# Fitting a minibinder to a helical repressor domain

A surface that mixes oily side chains with charged ones poses a double problem: a binder has to cover the hydrocarbon while leaving each charge either a partner or access to water. The site here is such a surface, formed mostly by helices of the BetI-type transcriptional repressor C-terminal domain-containing protein from Mycobacteroides chelonae. Every structure and every gain or loss in binding below comes from computation, with no measurement to confirm it.

Target sequence: MNGNYWVSLVDQDRDSVLLFFEFCLNAARGTIARTEVAQELDMTRKSIATLLLRAGARLNQPLHAPPDELASVILALCSGYDLQQLVEPQSISPDVFISTLARFVERI

Starting minibinder, 93 residues: DAEEEIKELIKDFRAYKKSKGSKGSFTPLSIKLVKVIVNYYDDPDDILDLLDFLFSQYPKQSKPNKKDGFDSYFDAFLYKFLRILYLILFILN

A model of the two together, with the target as the first chain:
């Protein structure tokens, strides 16, 4: 399978992507409980890190960097991709984004 | 058994959605999902089918609602988490 499926999920669920950024911005402005949003982000990063550790071990591809740091970068890259796609759809080729992320994960 | 744990996970997702997040938060659901994936990562096609199913249940109700506040925000976190998991699994397999 190629990246077209992942792109269709973003395009079909624009409202959910917008809500995520609204949530983060409201927490940053202090209009909602910032501590709870930070906890959800931290647990998201830890969950991604756990997946990276297990997948690396299963594939005999040990990580070259701390899994928490890798998870933070992945979350940031995916969030940046989502933001650009909200403003300018097709601004980044899904296949280019996915292949670049894959090369990043493989070199780690 | 992977099938039984997946059925319980689907049940928990449905209960979370029905309660609008009031019976729990996104974080315990995300931990439970990762544990299932890690413990039963013998056939990534089965895990990808689970994620496809979860996406089919979740995105249909994504419109934000100011009255639902945190519940809608927690749904947005769950959705983003599911998408990231799918992407990582797709890349690694």
């Amino acid at each position: 399978m190629n990246g077209n499926y992942w792109v269709s999920l973003v395009d079909q669920d624009r409202d959910s992507v917008l809500l995520f950024f609204e949530f983060c911005l409201n927490a940053a402005r202090g209009t909602i409980a910032r501590t709870e949003v930070a906890q959800e982000l931290d647990m998201t990063r830890k969950s991604i890190a756990t997946l990276l550790l297990r997948a690396g071990a299963r594939l005999n591809q040990p990580l070259h960097a701390p899994p928490d740091e890798l998870a933070s970068v992945i979350l940031a890259l995916c969030s940046g991709y989502d933001l650009q796609q909200l403003v300018e759809p097709q601004s980044i080729s899904p296949d280019v984004f996915i292949s670049t992320l894959a090369r990043f994960v493989e070199r780690i | 058994d992977a099938e039984e744990e997946i059925k319980e996970l689907i049940k928990d997702f449905r209960a979370y959605k029905k309660s609008k997040g009031s019976k729990g938060s996104f974080t315990p659901l995300s931990i439970k999902l990762v544990k299932v994936i890690v413990n039963y990562y013998d056939d990534p096609d089965d895990i990808l089918d689970l994620l496809d199913f979860l996406f089919s249940q979740y995105p249909k109700q994504s419109k934000p609602n100011k009255k639902d506040g945190f519940d809608s925000y927690f749904d947005a976190f769950l959705y983003k988490f599911l998408r990231i998991l799918y992407l990582i699994l797709f890349i690694l397999n």

Binder helix 4 runs along the site, with helices 2 and 3 and nearby loops adding contacts. Target residues are always labelled as such; all other residues, and all swaps, belong to the binder. Each round modifies the incumbent, the best design so far.

## Helix 4 and the target's hydrophobic surface

Round 1 tries D43E/Y86Q, and the calculation disfavors it. In the starting design, loop residue D43 only grazes target R58, while Y86 on helix 4 rests against target Y5 and W6. The variant cannot be placed reliably, so its contacts are unknown. Lost aromatic packing is a plausible cause, though the swaps are not separated. The starting design remains the incumbent.

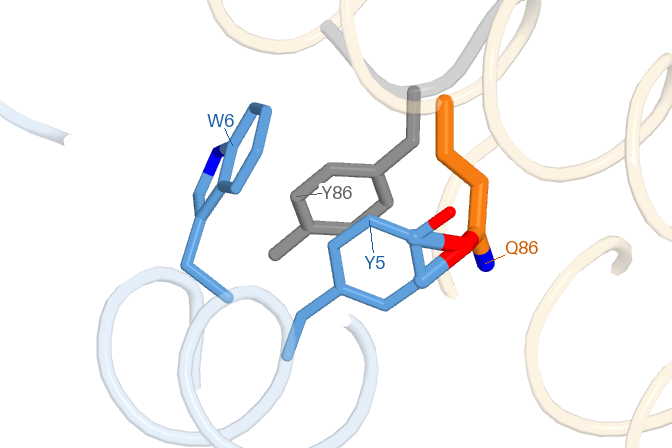
Y86Q beside target Y5 and W6, with the old side chain gray, the new one orange and target residues blue. The close-ups each come from a single predicted structure, whose polar contacts are dashed; some don't hold up in repeat predictions, and the text doesn't count them.

Round 2, P59I/F77S/Y79F/F90I, is favored and becomes the incumbent. On helix 3, I59 reaches target Q12, where proline had no lasting contact. F79 gives up the tyrosine's hydrogen bonds to target D13 and the target L9 backbone, and lies against target L9, D13 and V17. S77 loses the ring's packing with target F20, F23, V37, E40 and L41, and I90 retains only target N2. The set gains despite these losses, but no single swap can take the credit.

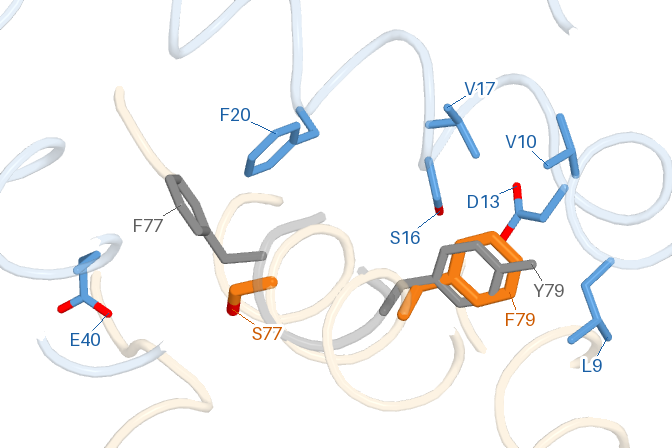
Y79F and F77S with target L9, V10, D13, S16, V17, F20 and E40.

Round 3 introduces F79L/K80A/L87Q/I88F, which the calculation strongly disfavors. The incumbent's K80 forms a salt bridge with target D82 and a hydrogen bond with target S79. L87 nestles against target W6, I98 and L101, and I88 against target I48 and L51. No dependable pose emerges for the variant. Removing a charge pair, putting an amide among oily residues and crowding in a ring could each contribute.

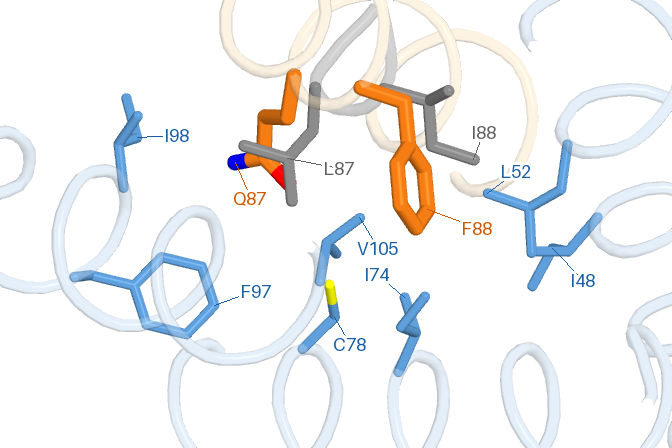
L87Q and I88F among target I48, L52, I74, C78, F97, I98 and V105.

Round 4 makes the single swap Y73F, which is strongly favored and carried forward. The tyrosine touches target F23 and E40; phenylalanine keeps both and adds target F20 and V37. Only a hydroxyl is removed, so the likely explanation is that the ring settles into this largely nonpolar pocket without the cost of stripping water from a polar group. Elsewhere, D52 gains a hydrogen bond to target Y5, while T27 loses one to target E40.

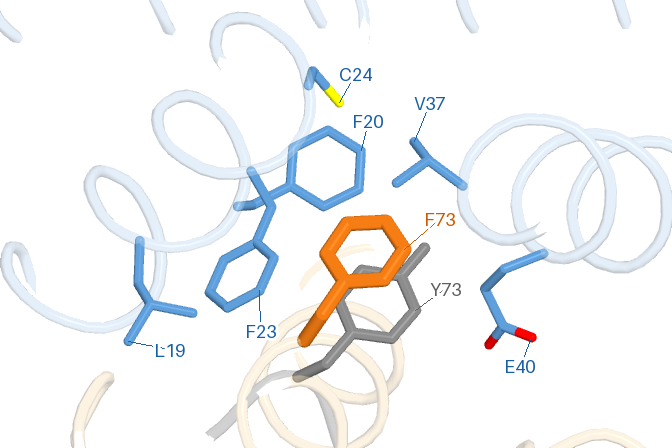
Y73F with target L19, F20, F23, C24, V37 and E40.

## The loops, helix 2 and the start of helix 4

In round 5, S62H is heavily disfavored. Loop residue S62 has no regular partner, and histidine merely brushes target E40, but the whole binder shifts. L29, L33 and V36 now meet target Q12, L9 and Y5, while S25 and F26 let go of target E40. The local contacts do not explain why the pose moves.

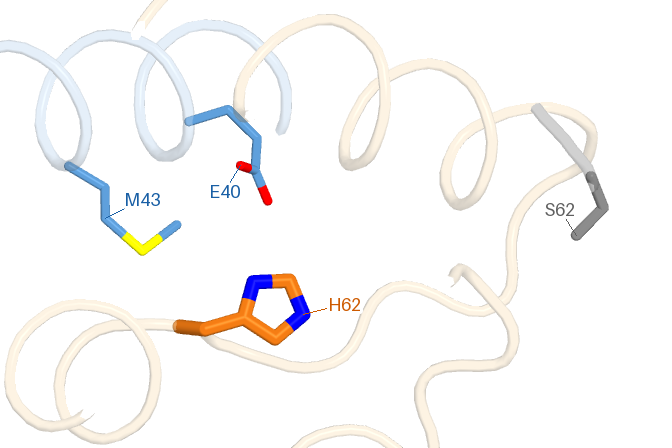
S62H near target E40 and M43, with the old binder laid onto the new pose.

Round 6 combines D42F/F70Q/F74Q/I91L, and the calculation disfavors it by a wide margin. F42 cannot replace the aspartate's salt bridge to target R58. F70 spans target F23, I32, E36 and V37, whereas Q70 keeps only target E36, and Q74 hardly reaches target E40, which F74 covers. L91 holds target L101 and A102 and adds target I98. The damage probably lies among the swaps that shed contacts, though none is isolated.

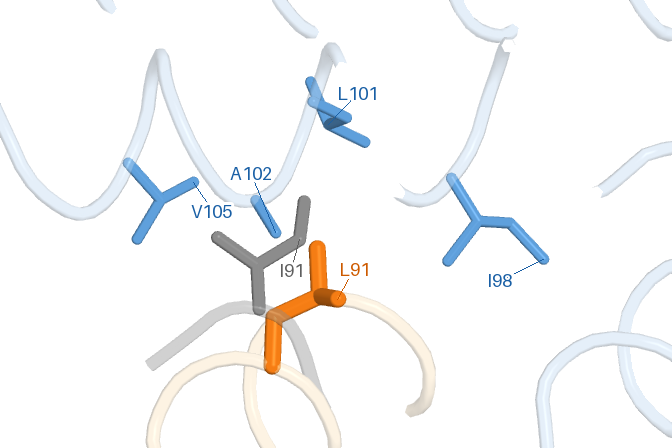
I91L beside target I98, L101, A102 and V105.

Round 7, T27A/Y41N/F55W/F70R, is also strongly disfavored. A27 leaves target M43, N41 loses the tyrosine's hold on target R58 and L59, and W55 skims target W6 instead of covering target Y5 and L9. R70 trades the ring's packing for a salt bridge with target E40. That new charge pair apparently cannot offset packing lost across several parts of the binder.

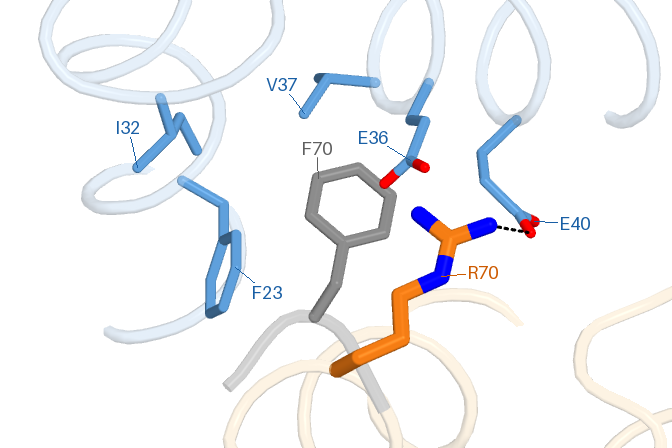
F70R with target F23, I32, E36, V37 and E40.

Round 8 tests Y41F, and the calculation is essentially indifferent. Y41 leans on target R58 and L59, while F41 makes only glancing contact with target R58; elsewhere, A76 picks up target L19. The hydroxyl on this loop residue seems to matter little overall. The incumbent keeps its tyrosine.

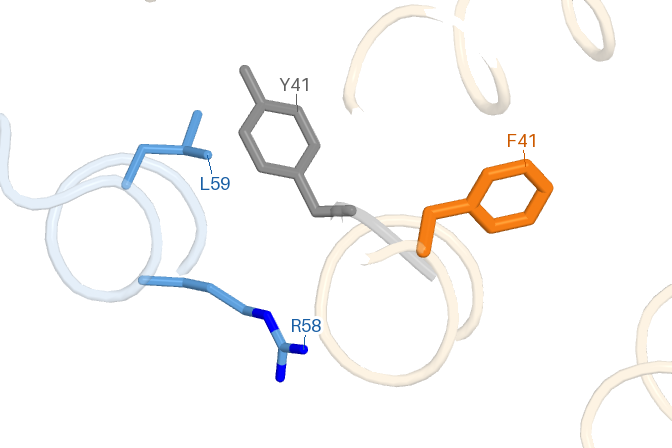
Y41F next to target R58 and L59.

With F73S, round 9 is sharply disfavored. Serine removes the ring that sits among target F20, F23, V37 and E40, and the binder no longer has a trustworthy placement. Read alongside round 4, this suggests that position 73 needs both bulk and nonpolar character: tyrosine has the size but carries a hydroxyl, and serine has the hydroxyl without the size.

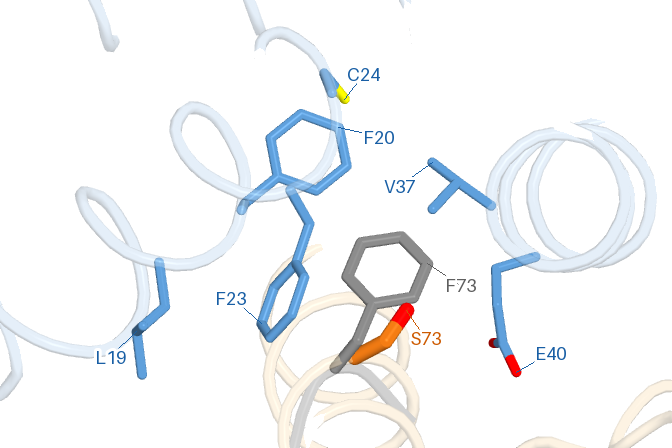
F73S with target L19, F20, F23, C24, V37 and E40.

Round 10 pairs F26K/F70R, a combination the calculation strongly disfavors. F26 on helix 2 lies against target E40 and T44, but lysine finds no stable partner, even with that acid nearby. R70 forms a salt bridge, this time with target E36, and gives up target F23, I32 and V37. Offering positive charges to this acidic stretch appears insufficient to replace the two rings.

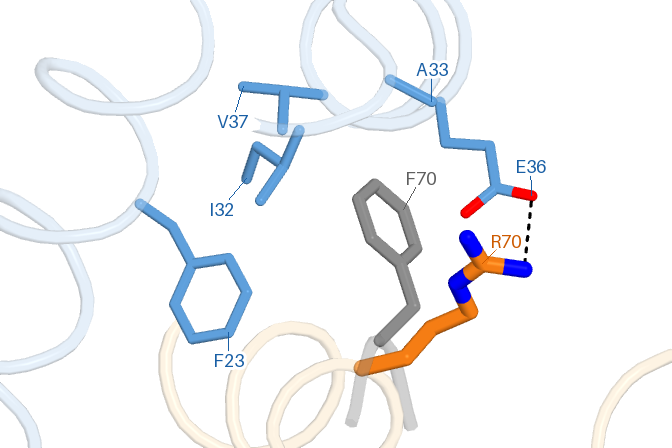
F70R beside target F23, I32, A33, E36 and V37.

## The C-terminal half of helix 4

Round 11 brings I91V, which is neither favored nor disfavored to any clear degree. Valine touches target L101 and A102 just as isoleucine does. L87 gains target F97, while I88 and L92 lose target L52 and L59, respectively. The end of the helix seems to tolerate a slightly smaller branched side chain, and I91 stays.

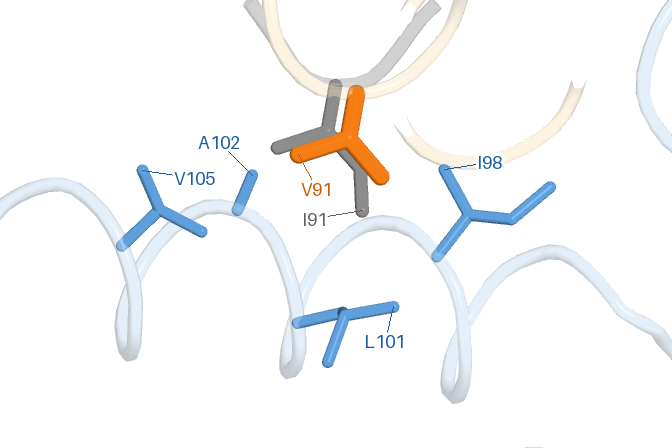
I91V with target I98, L101, A102 and V105.

In round 12 the swap is R83M, and it is strongly disfavored. R83 forms a salt bridge with target D82, makes a backbone hydrogen bond with target W6 and touches target L9. Methionine packs against target W6 and L9 but supplies neither polar interaction. Because this swap stands alone, it suggests that a long, greasy chain cannot substitute for arginine's charged end here.

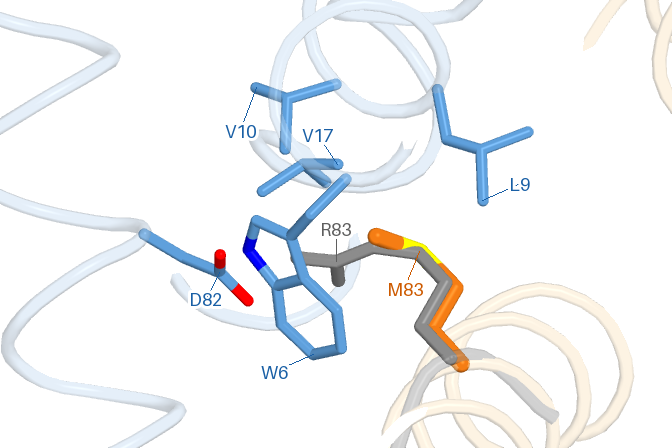
R83M among target W6, L9, V10, V17 and D82.

Round 13 applies D42Q/R83Y; the calculation again disfavors the change heavily. Q42 scarcely meets target R58, the aspartate's salt-bridge partner. Y83 keeps target L9 and hydrogen-bonds to the backbone of target V7, but the pairing with target D82 is gone. This agrees with a need for charge at position 83, although the loss at position 42 may share the blame.

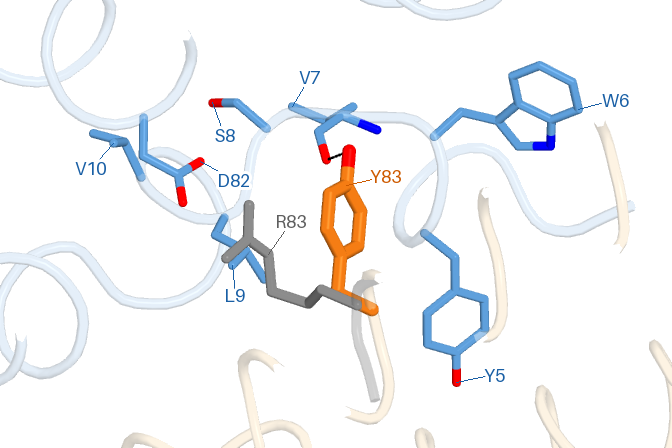
R83Y with target Y5, W6, V7, S8, L9, V10 and D82.

Round 14, K63E/Y86W, comes out disfavored. Loop residue K63 pairs with target D13, and glutamate, now bearing the same charge as that partner, makes no lasting contact. W86 preserves the packing with target Y5 and W6 and extends to target N2. Charge reversal is the more obvious suspect, but Y58 and P64 also lose target S16, and a cost from the larger ring cannot be excluded.

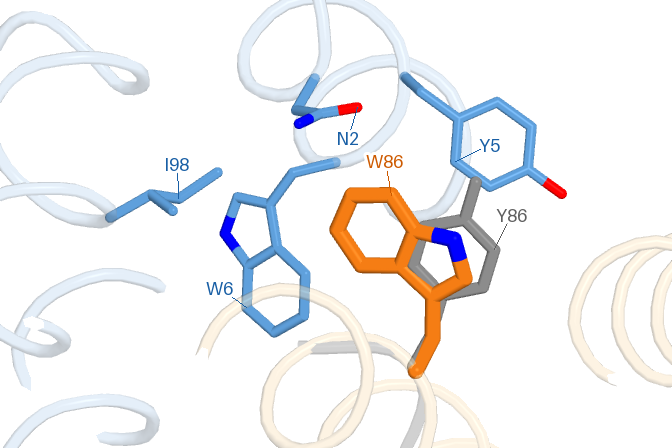
Y86W beside target N2, Y5, W6 and I98.

## Around target F23 and its acidic neighbors

Round 15 tries F26Y/F70L, which the calculation favors, so both swaps enter the incumbent. Y26 stays against target E40 and now hydrogen-bonds to target T44. L70 keeps only target E36 of the ring's former partners, while F73 gains target C24. The new hydrogen bond or a better-seated F73 may account for the gain. In this pairing, at least, the broad contacts of F70 are dispensable, which cautions against blaming their loss alone for rounds 6, 7 and 10.

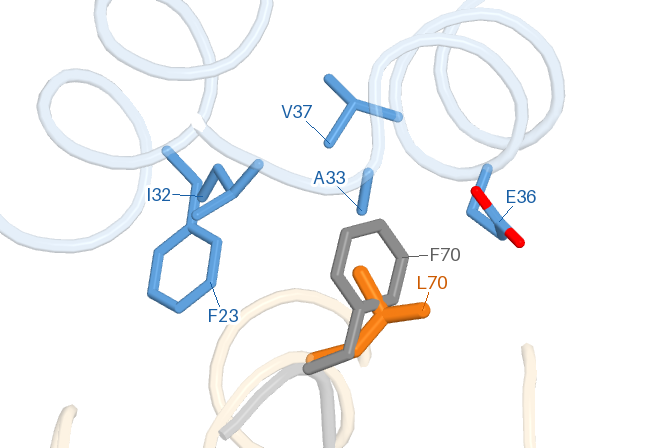
F70L with target F23, I32, A33, E36 and V37.

Round 16 makes the loop swap K66L and is disfavored. Lysine forms a salt bridge with target E22; leucine instead settles against target L19 and F23, and L70 also picks up target F23. The added hydrophobic contact seems to be worth less than the charge pair it replaces, and the incumbent retains K66.

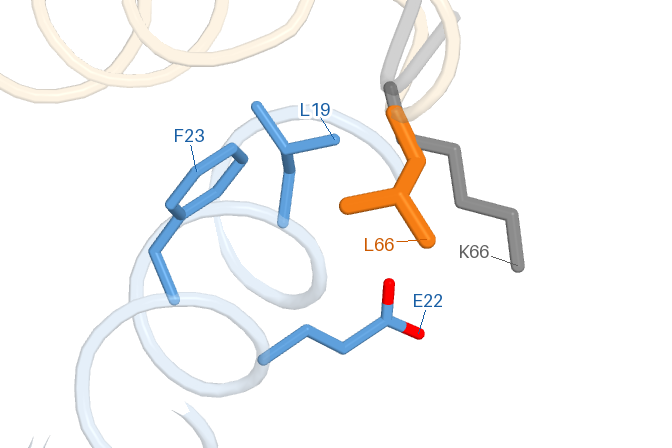
K66L near target L19, E22 and F23.

## The assembled interface

The best design overall is the incumbent from round 15, carrying F26Y/P59I/F70L/Y73F/F77S/Y79F/F90I. The calculation strongly favors it over the start and models its interface with confidence.

Final sequence: DAEEEIKELIKDFRAYKKSKGSKGSYTPLSIKLVKVIVNYYDDPDDILDLLDFLFSQYIKQSKPNKKDGLDSFFDASLFKFLRILYLILIILN

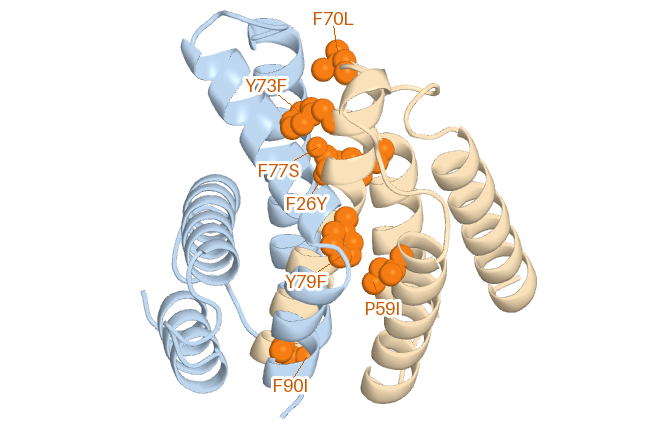
The whole final complex, with the target pale blue, the binder pale orange and side chains that differ from the start as orange spheres.

The predictions favor a hydrophobic face on helix 4 supported by specific charge pairs. The clearest nonpolar preference is phenylalanine at position 73, against target F20, F23, C24 and V37. F79, F81, I84, L85, Y86, L87 and I88 extend that face in the model, though none is tested alone. Position 91 accepts isoleucine or valine, and loop position 41 accepts tyrosine or phenylalanine. Tyrosine at 26, hydrogen-bonded to target T44, is favored together with leucine at 70.

Among the charges, the best-supported choices are arginine at 83 for target D82 and lysine at 66 for target E22. Evidence from combined swaps also points toward keeping K80 for target D82, K63 for target D13 and D42 for target R58. For predicted binding, the changes to avoid are a hydroxyl-bearing side chain at 73, histidine at 62, basic residues at 26 and 70 together, and giving up an established salt bridge for extra hydrophobic contact.